# Designing a Nanobody against a DeoR-Type HTH Protein

The target is an HTH deoR-type domain-containing protein from Bacillota; domains of this family are best known as DNA-binding parts of bacterial transcription regulators. The binder is a nanobody, a single antibody domain whose three variable loops, CDR1 to CDR3, usually do most of the contacting. Every structure and every binding outcome below is the output of a prediction model, and nothing here has been measured.

Target sequence: MRLLDLIFYLLKCSSKVTIKELAKTFNVSTKTIQRDLDKLSILGIPIIIYRGKDGGVEIDKNYIIAKQVLKQSDYCALITSLYIGEHLSESIHEASLIDKFRLMDPNKCSDIINHLQKRLIIDLPYPNFDLESELCQIINQALDNRAFIKLKINHEMIEVLPISYVLKPEGLCLYCYTGEYLLIQLAHICEANLSSKICTDIIIDYNDNKEKIKFI

Starting binder sequence: QVQLVESGGGLVQAGGSLKVSCAASGRTVSELNIAWFRQAPGKEREFVSGIKTSGLLEYADSVKGRFTISRDNTKNTVSLQMDSLKPEDTAVYYCAAVPDYVDGTDPAEDFDYWGQGTQVTVSS

Predicted complex (target, then binder):
Amino acid sequence: MRLLDLIFYLLKCSSKVTIKELAKTFNVSTKTIQRDLDKLSILGIPIIIYRGKDGGVEIDKNYIIAKQVLKQSDYCALITSLYIGEHLSESIHEASLIDKFRLMDPNKCSDIINHLQKRLIIDLPYPNFDLESELCQIINQALDNRAFIKLKINHEMIEVLPISYVLKPEGLCLYCYTGEYLLIQLAHICEANLSSKICTDIIIDYNDNKEKIKFI
Amino acid sequence: QVQLVESGGGLVQAGGSLKVSCAASGRTVSELNIAWFRQAPGKEREFVSGIKTSGLLEYADSVKGRFTISRDNTKNTVSLQMDSLKPEDTAVYYCAAVPDYVDGTDPAEDFDYWGQGTQVTVSS
């Protein structure tokens, strides 16, 4: 269909393209292209026309469109991923992205969603990992700055360098260093506070150190 | 019957910013093709920017990247944000409107309703 092909063409162009060039490319009159651009604007595609000698047509560069490039199998993968993600994360669930896909393309999405709900039951202990939580915001600051944090776990305080999050069947964990390597379940952390302490030791990544970590 | 009132003009230094607004009465701005024209002394009125009922945006090439047109249905206004202003932008800026009876609005003579204009002066 010409309208969809016009969107693809405009999204692929690195610079403005003239209405005359579009008319030639699609083998239609310039008046037909102008009507097509108006129709695309009604549909919510942010079309911009520049008038003058160096004028042309473009789609607003802040516009993100994935719908017209996605195959049926891509929708299946995306929806399955979101379905699983909603059961693992409250922030993904609250975003309601599956509902948005259902509204945008009900014919492609409804059968996939209904099929998943009947066949795939996600029965995990609910580690509601939320990387936007207040605790995680503090940990994220320490990760960004390569800074130590003070963690309260049970009635004890420990000072550690956070290295990475690790998602395990037990839930979300924090891989840390304090002279030795620890794997701490976030559910066991009561408080976290930033420290000004700086680590000068060489740090071993989780994937290179899996077999010798103390899990707490 | 549609009435258009421009506001927001004034004096600004080169490189500065200014926002002009066009308040409509009699009809909602979403039912109108609305455009900004400008006229410098001794020159013909020229198209600056427009917004169609469809939401399609148009700009003169001379204001590309510097001017932004927007529509606010709640206030029933169309505004032109003018950044990186040059002395060449000095003109009286007019808001014009026409109901959507056909595709496209282009020359000044195609517009039925005009405001009184607002002066924009850019000093060096």
């Amino acid at each position: 269909m010409r309208l969809l092909d016009l969107i693809f063409y405009l999204l692929k162009c690195s610079s403005k393209v003239t209405i005359k060039e579009l008319a030639k490319t699609f083998n239609v009159s310039t008046k037909t292209i102008q009507r097509d651009l108006d129709k695309l604007s009604i549909l919510g595609i942010p079309i911009i026309i520049y008038r003058g000698k160096d004028g042309g047509v473009e789609i607003d560069k802040n516009y993100i469109i994935a719908k017209q490039v996605l195959k049926q199998s891509d929708y299946c993968a995306l929806i399955t991923s979101l379905y699983i993600g909603e059961h693992l994360s409250e922030s993904i669930h609250e975003a309601s992205l599956i509902d948005k896909f259902r509204l945008m393309d009900p014919n492609k999405c409804s059968d996939i969603i209904n099929h998943l709900q009947k066949r795939l039951i996600i029965d995990l202990p609910y580690p509601n990992f939320d990387l936007e939580s207040e605790l995680c915001q503090i940990i994220n600051q320490a990760l960004d700055n390569r800074a130590f944090i003070k963690l309260k776990i049970n009635h004890e305080m420990i000072e550690v360098l956070p290295i990475s999050y690790v998602l395990k069947p037990e839930g979300l964990c924090l891989y840390c260093y304090t002279g030795e390597y620890l794997l701490i379940q976030l559910a066991h952390i009561c408080e976290a506070n930033l420290s000004s302490k700086i680590c000068t030791d060489i740090i071993i990544d989780y994937n290179d150190n899996k077999e010798k970590i103390k899990f707490i | 019957q549609v009435q258009l009132v421009e506001s927001g003009g004034g004096l600004v230094q080169a490189g500065g910013s200014l926002k002009v607004s066009c308040a409509a009465s009699g009809r909602t701005v979403s039912e109108l093709n609305i455009a900004w024209f400008r006229q410098a002394p001794g020159k013909e009125r020229e198209f600056v920017s427009g917004i169609k009922t469809s939401g399609l945006l148009e700009y003169a090439d001379s204001v590309k990247g510097r001017f932004t047109i927007s529509r606010d249905n709640t206030k029933n206004t169309v505004s032109l944000q003018m950044d990186s202003l040059k002395p060449e932008d000095t003109a009286v800026y007019y808001c014009a409107a026409v109901p959507d009876y056909v595709d496209g609005t282009d020359p000044a003579e195609d517009f039925d309703y005009w405001g009184q204009g607002t002066q924009v002066t850019v000093s060096s």

Residues are numbered sequentially along each chain, not by an antibody scheme. The site on the target combines three kinds of surface. A helical face offers Lys31, Gln34, Arg35, Leu37, Asp38, Ser41 and Ile42. Beside it, a strand runs from Ile47 to Arg51, with Glu58 on another strand. Loops add Lys16 and the stretch from Gly52 to Gly55. The site is therefore greasy in places and strongly charged in others. The starting binder has no confidently predicted placement on it, so its contacts cannot be read at the outset.

Each mutant is built on the baseline, meaning the best design so far.

## 1. Tyr59→Trp

Position 59 lies in the binder's CDR2. The mutation exchanges one aromatic side chain for a larger one that lacks the hydroxyl group. What Tyr59 touches in the baseline is unknown, since the pose is not reliable.

Predicted binding of this binder to the target, given Tyr59→Trp, drops. The baseline stays as it was. Trp59 has no trustworthy pose either, so contacts cannot explain the result; the extra bulk of Trp is one possible cause.

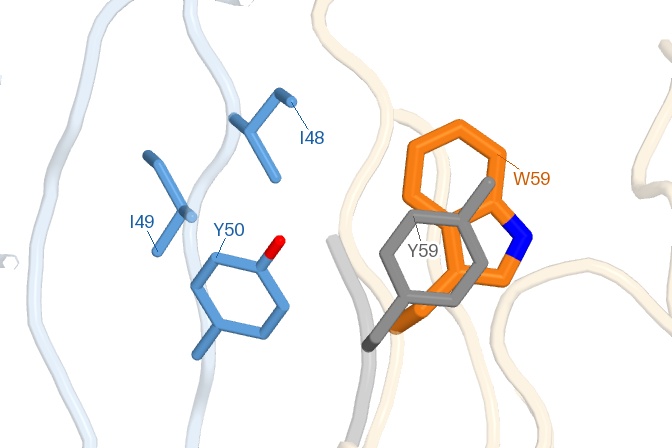
Close-up of Tyr59→Trp, with the old side chain in gray, the new one in orange and target residues Ile48, Ile49 and Tyr50 in blue. The close-ups each come from a single predicted structure, whose polar contacts are dashed; the text follows the consensus of the predictions, so the two can differ.

## 2. Asp103→Asn

Position 103 is in CDR3, the binder's longest variable loop. Asn keeps nearly the size of Asp but removes its negative charge. The baseline's contacts here remain unresolved.

With Asp103→Asn in place, the binder is predicted to roughly match the running best, and the baseline is kept. The new pose is no clearer than the old one. The tentative reading is that the charge at 103 matters little in this background.

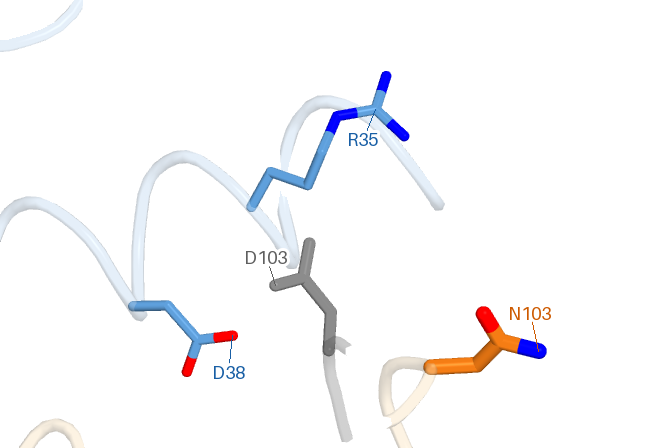
Close-up of Asp103→Asn, with target residues Arg35 and Asp38 drawn.

## 3. Glu58→Gln

Back in CDR2, this mutation also neutralizes an acid while nearly preserving its size. Glu58 has no dependable contact assignment in the baseline.

Provided Glu58→Gln is present, the binder's hold on the target is expected to stay about where it is. The baseline does not change. Gln58 cannot be placed with confidence, so whether it replaces any interaction of Glu58 is an open question.

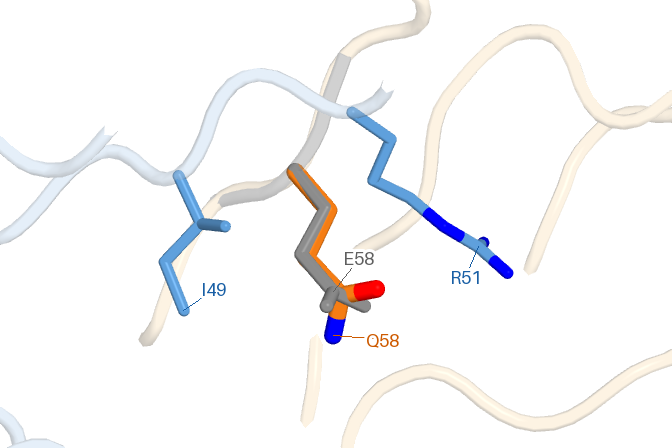
Close-up of Glu58→Gln, with target residues Ile49 and Arg51 drawn.

## 4. Leu57→Ser

Leu57 is next door in CDR2. Ser is smaller and polar, so the mutation removes most of a greasy side chain. The baseline again gives no firm view of what Leu57 touches.

Judged against the running best, Leu57→Ser confers diminished predicted binding to the target, and the baseline is retained. No reliable contacts emerge for Ser57. A loss of hydrophobic surface is a reasonable inference, though the pose cannot confirm it.

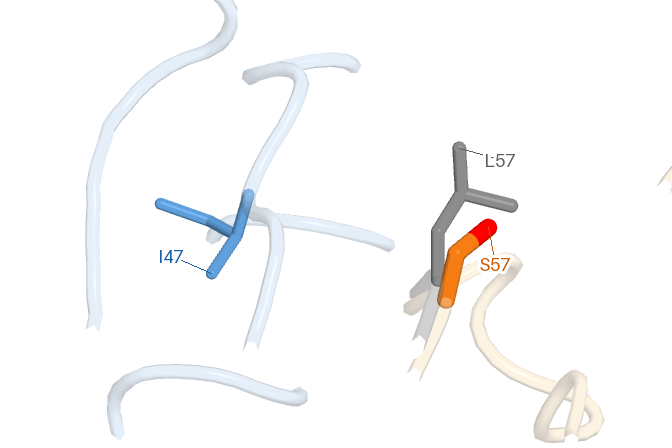
Close-up of Leu57→Ser, with target residue Ile47 drawn.

## 5. Ile34→Val

This mutation moves to CDR1 and trims a hydrophobic side chain by one carbon. No contact of Ile34 can be assigned in the baseline.

With Ile34→Val in place, the binder appears, in the model, to match the running best closely. The baseline carries on unchanged. Val34 has no confident pose, but such a conservative swap would be expected to have a small effect.

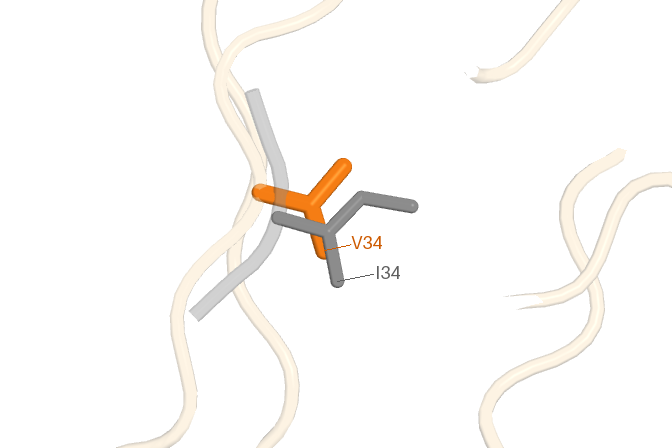
Close-up of Ile34→Val, where no target residue is close enough to be drawn.

## 6. Leu56→Phe + Tyr59→Phe + Asp103→Glu

This mutant changes two CDR2 positions and one in CDR3. Leu56 gains an aromatic ring, Tyr59 loses its hydroxyl, and Asp103 becomes a longer acid. None of the three old residues has a contact that can be trusted.

Bearing the Leu56→Phe + Tyr59→Phe + Asp103→Glu substitutions, the binder is predicted to bind the target less strongly. The baseline remains in use. The new pose is equally uncertain, and nothing separates the three mutations, so the blame cannot be assigned.

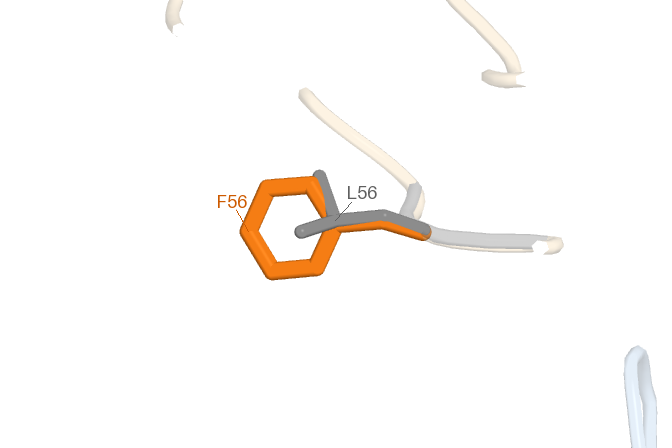
Close-up of Leu56→Phe, with the old binder laid onto the new pose and no target residue close enough to be drawn.

## 7. Asp106→Met

Asp106 sits in CDR3. The mutation replaces a short acid with a longer, uncharged, flexible side chain. The baseline pose still gives no secure contacts for Asp106.

Predicted binding of this binder to the target, given Asp106→Met, rises, and the mutant becomes the new baseline. Residue 106 now has a readable contact: its backbone hydrogen-bonds to the target's Arg51. Because the backbone makes that bond, the Met side chain does not directly account for the gain.

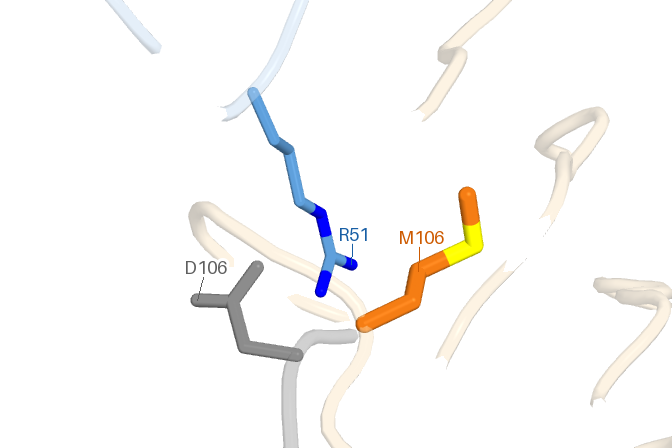
Close-up of Asp106→Met, with target residue Arg51 drawn.

## 8. Asp100→Glu

Near the start of CDR3, this mutation lengthens an acid without changing its charge. Asp100 has no steady contact with the target in the baseline.

With Asp100→Glu in place, the binder is computed to perform about as well as the running best, so the baseline stays. Glu100 also lacks a steady contact. The backbone hydrogen bond from the binder's Met106 to Arg51 disappears, yet the prediction hardly moves, suggesting that this single bond carries little weight.

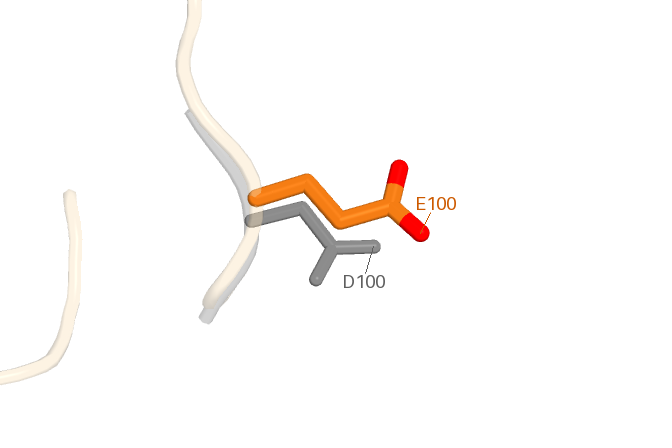
Close-up of Asp100→Glu, where no target residue is close enough to be drawn.

## 9. Val98→Thr + Thr105→Leu + Met106→Asp

All three mutations fall in CDR3, and the last restores the starting residue at 106. In the baseline, Val98 has no steady contact, Thr105 lies against the target's Arg51, and Met106 reaches Arg51 through its backbone.

Provided Val98→Thr + Thr105→Leu + Met106→Asp is present, the binder's hold on the target is predicted to tighten by a large margin, and this mutant becomes the baseline. Asp106 now packs against Arg51, while Thr98 and Leu105 have no steady contact. Elsewhere, the binder's Asp61 gains contact with Gly52 and a hydrogen bond to the backbone of Asp54. Contacts from Phe47, Leu56 and Glu58 are lost. The opposite charges of Asp106 and Arg51 may help, but the three mutations are not separated.

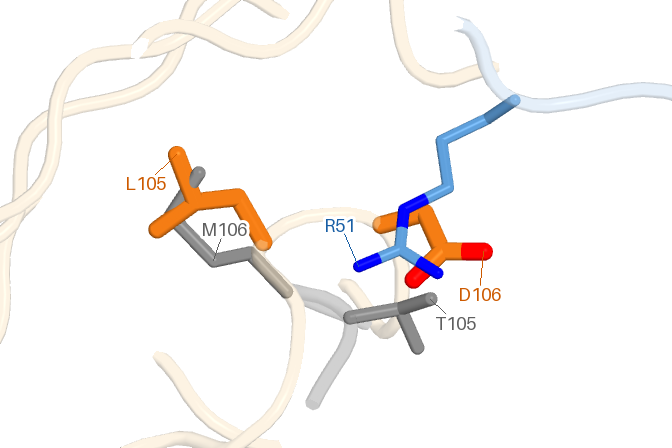
Close-up of Met106→Asp and Thr105→Leu, with the old binder laid onto the new pose and target residue Arg51 drawn.

## 10. Glu58→Trp

Position 58 returns, this time with a large aromatic side chain in place of the acid. In the current baseline, Glu58 forms a salt bridge with the target's Arg51.

Judged against the running best, Glu58→Trp confers diminished predicted binding to the target, and the baseline holds its place. Trp58 covers Ile49 and Arg51, and Asp106 picks up a salt bridge with Arg51. However, Glu58's own salt bridge is gone, as is the hydrogen bond from the binder's Tyr101 to Asp38. The likely inference is that added surface does not repay the lost polar contacts.

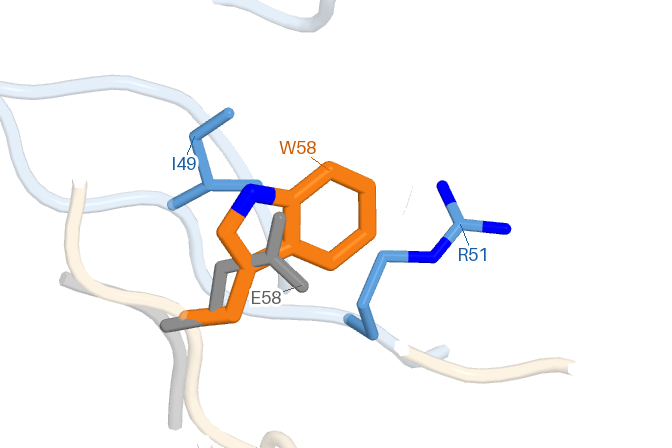
Close-up of Glu58→Trp, with target residues Ile49 and Arg51 drawn.

## 11. Leu105→Tyr

This CDR3 mutation adds an aromatic ring and a hydroxyl. Leu105 makes no steady contact in the baseline.

With Leu105→Tyr in place, the binder appears to underperform the running best by a wide margin in the model. The baseline is kept. Tyr105 does gain contact with Arg51, and Phe47 and Glu58 gain contacts too. In exchange, Leu57 loses its backbone pairing with Ile47 and its packing on Ile48. A plausible inference is that the bulkier ring disturbs how CDR2 sits on the strand.

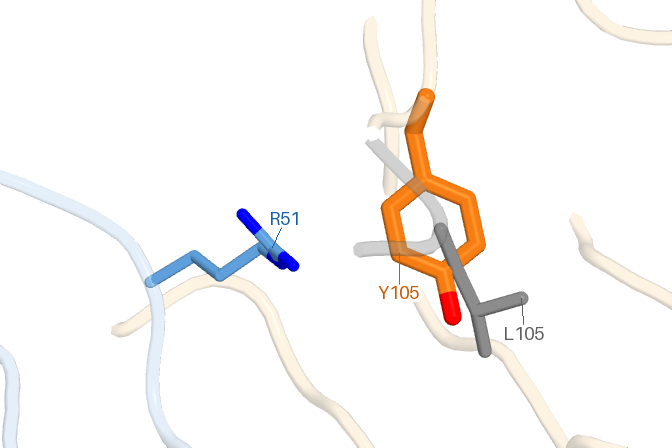
Close-up of Leu105→Tyr, with target residue Arg51 drawn.

## 12. Asp112→Lys

Late in CDR3, this mutation reverses a charge. Asp112 has no steady contact with the target.

Bearing the Asp112→Lys substitution, the binder is predicted to bind the target with about the same strength, and the baseline stands. Lys112 makes no steady contact either, although the binder's Lys52 now packs against Asp38. The simplest inference is that position 112 is too remote for its charge to matter much.

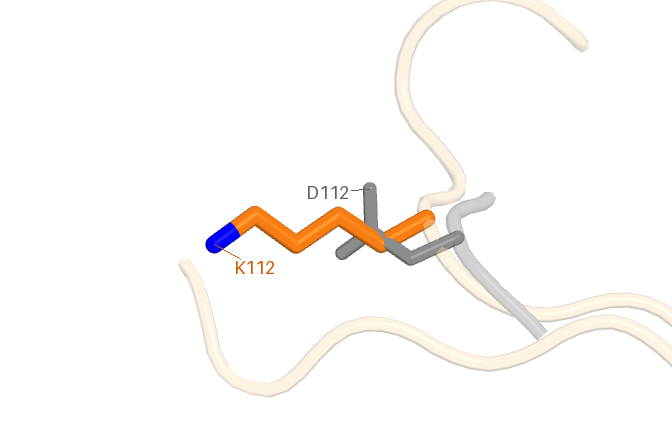
Close-up of Asp112→Lys, where no target residue is close enough to be drawn.

## 13. Asp103→Tyr

Position 103 now trades its small acid for a large aromatic side chain with a hydroxyl. In the baseline, Asp103 makes only slight contact with Lys31, Gln34 and Arg51.

Predicted binding of this binder to the target, given Asp103→Tyr, rises, and the baseline moves to this mutant. Tyr103 spreads over Lys31, Gln34 and Arg35 on the target's helical face and hydrogen-bonds to Arg35. The likely reason is that a broad, partly polar ring covers this surface better than a short acid.

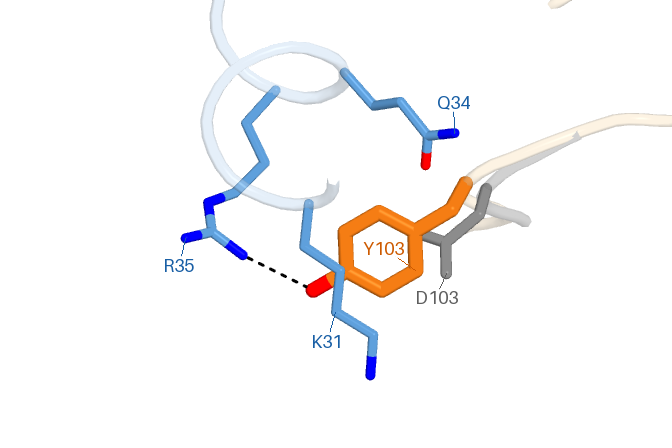
Close-up of Asp103→Tyr, with target residues Lys31, Gln34 and Arg35 drawn.

## 14. Ser54→Asn + Leu56→Phe + Gly104→Tyr

Two CDR2 positions and one in CDR3 all receive larger side chains. In the baseline, Ser54 hydrogen-bonds to Asp38 and packs beside Asp38 and Ile42. Leu56 fills a greasy patch formed by Leu37, Ile47 and Ile49. Gly104 only grazes Gln34 and Arg51.

With Ser54→Asn + Leu56→Phe + Gly104→Tyr in place, the binder is predicted to underperform the running best heavily, and the baseline is unchanged. The confident placement is lost, leaving no new contacts to interpret. Crowding is a fair inference, but the mutant does not show which mutation is responsible.

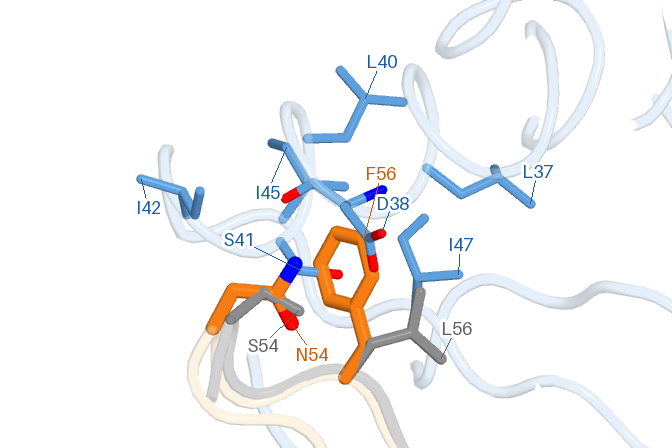
Close-up of Leu56→Phe and Ser54→Asn, with the mutant laid onto the earlier design's pose and target residues Leu37, Asp38, Leu40, Ser41, Ile42, Ile45 and Ile47 drawn.

## 15. Leu56→Ala

Here Leu56 is cut back by itself. The baseline side chain packs against Leu37, Ile47 and Ile49.

Provided Leu56→Ala is present, the binder's hold on the target is expected to loosen, so the baseline is retained. Ala56 manages only light contact with Asp38, Ser41 and Ile47. The probable reason is lost hydrophobic surface, since Ala is too small to fill the patch.

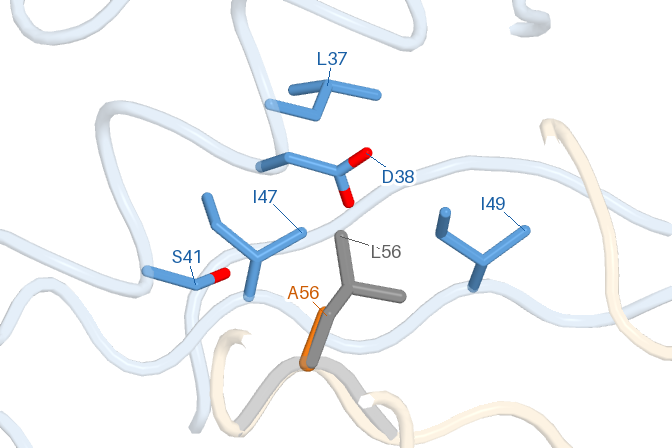
Close-up of Leu56→Ala, with target residues Leu37, Asp38, Ser41, Ile47 and Ile49 drawn.

## 16. Tyr103→His

This mutation keeps an aromatic ring at 103 but makes it smaller and removes the hydroxyl. Tyr103 covers Lys31, Gln34 and Arg35 and hydrogen-bonds to Arg35.

Judged against the running best, Tyr103→His confers diminished predicted binding to the target, and Tyr103 stays in the baseline. His103 still packs on the same three residues, but the hydrogen bond to Arg35 is absent. That loss is the likeliest explanation the contacts offer.

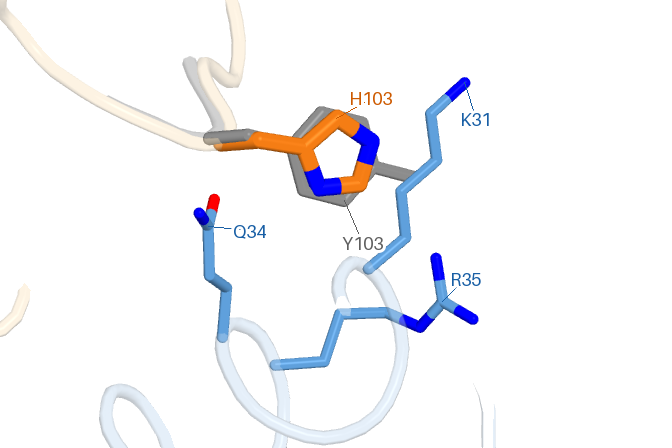
Close-up of Tyr103→His, with target residues Lys31, Gln34 and Arg35 drawn.

## 17. Tyr103→Asp + Leu105→Ala + Asp112→Lys

This mutant restores the starting acid at 103, shrinks residue 105 and reverses the charge at 112. Tyr103 has the contacts just described, Leu105 lightly meets Arg51, and Asp112 has no steady contact.

With Tyr103→Asp + Leu105→Ala + Asp112→Lys in place, the binder appears to underperform the running best by a large margin in the model. The baseline is not replaced. Asp103 forms a salt bridge with Lys31, Ala105 lightly touches Gln34 and Arg51, and Lys112 remains without steady contact. Leu57 loses its packing on Ile48, and Asp61 loses its packing on Arg51 and Gly52. Lost aromatic coverage at 103 may contribute, but the three effects cannot be divided.

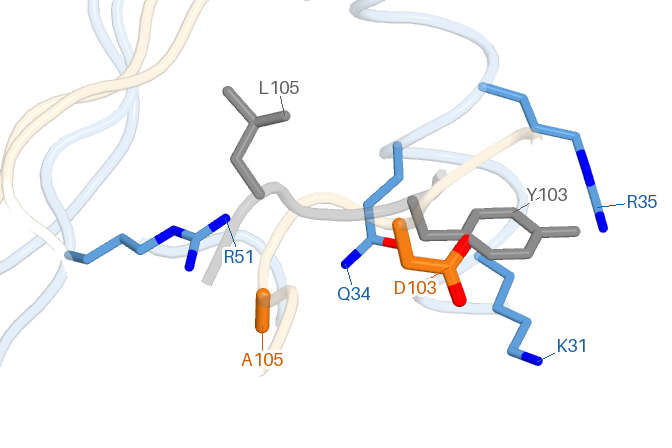
Close-up of Tyr103→Asp and Leu105→Ala, with target residues Lys31, Gln34, Arg35 and Arg51 drawn.

## The final design

The overall best is the mutant from section 13, predicted to bind far better than the starting binder. It differs from the start by Val98→Thr, Asp103→Tyr and Thr105→Leu; position 106 is Asp again.

Final binder sequence: QVQLVESGGGLVQAGGSLKVSCAASGRTVSELNIAWFRQAPGKEREFVSGIKTSGLLEYADSVKGRFTISRDNTKNTVSLQMDSLKPEDTAVYYCAATPDYVYGLDPAEDFDYWGQGTQVTVSS

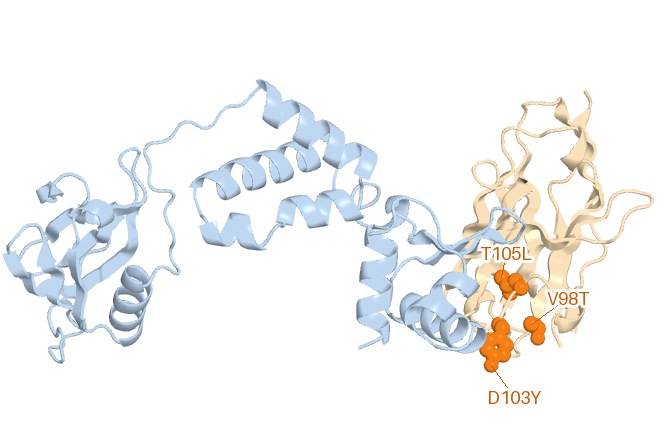
The whole final complex, with the target in pale blue, the binder in pale orange and side chains that differ from the start as orange spheres.

## What this target wants from a binder

The predictions favor a CDR2 that lies along the target's strand. Leu57 and Tyr59 pair with it through their backbones, and their side chains pack on it. Replacing Leu57 with Ser or Tyr59 with Trp is predicted to hurt, though both were tried before a confident pose existed. Position 56 wants a medium-sized greasy side chain: Ala is predicted to be too small, while Phe appears only in weaker combinations, so the case against it is unproven.

Around Arg51, acids suit the charge. Glu58 forms a salt bridge with it, and Trp there is a predicted loss; Gln made little difference in the starting background, so the value of the charge may depend on the pose. Asp61 supports the same edge and reaches the neighboring loop. Asp106 is less settled, because Met was favored early and Asp returned only as part of a group.

On the helical face, Asp38 favors polar or positive partners, supplied here by Lys52, Ser54 and Tyr101. Position 103 favors Tyr, which combines broad coverage with a hydrogen bond to Arg35; His covers the same residues but is predicted to be weaker.

Avoid Tyr at 105, where a new contact with Arg51 accompanies a large predicted loss. Expect little from conservative changes at 34 and 100, or from charge reversal at 112. Above all, a new contact is worth having only if the CDR2 pairing survives it.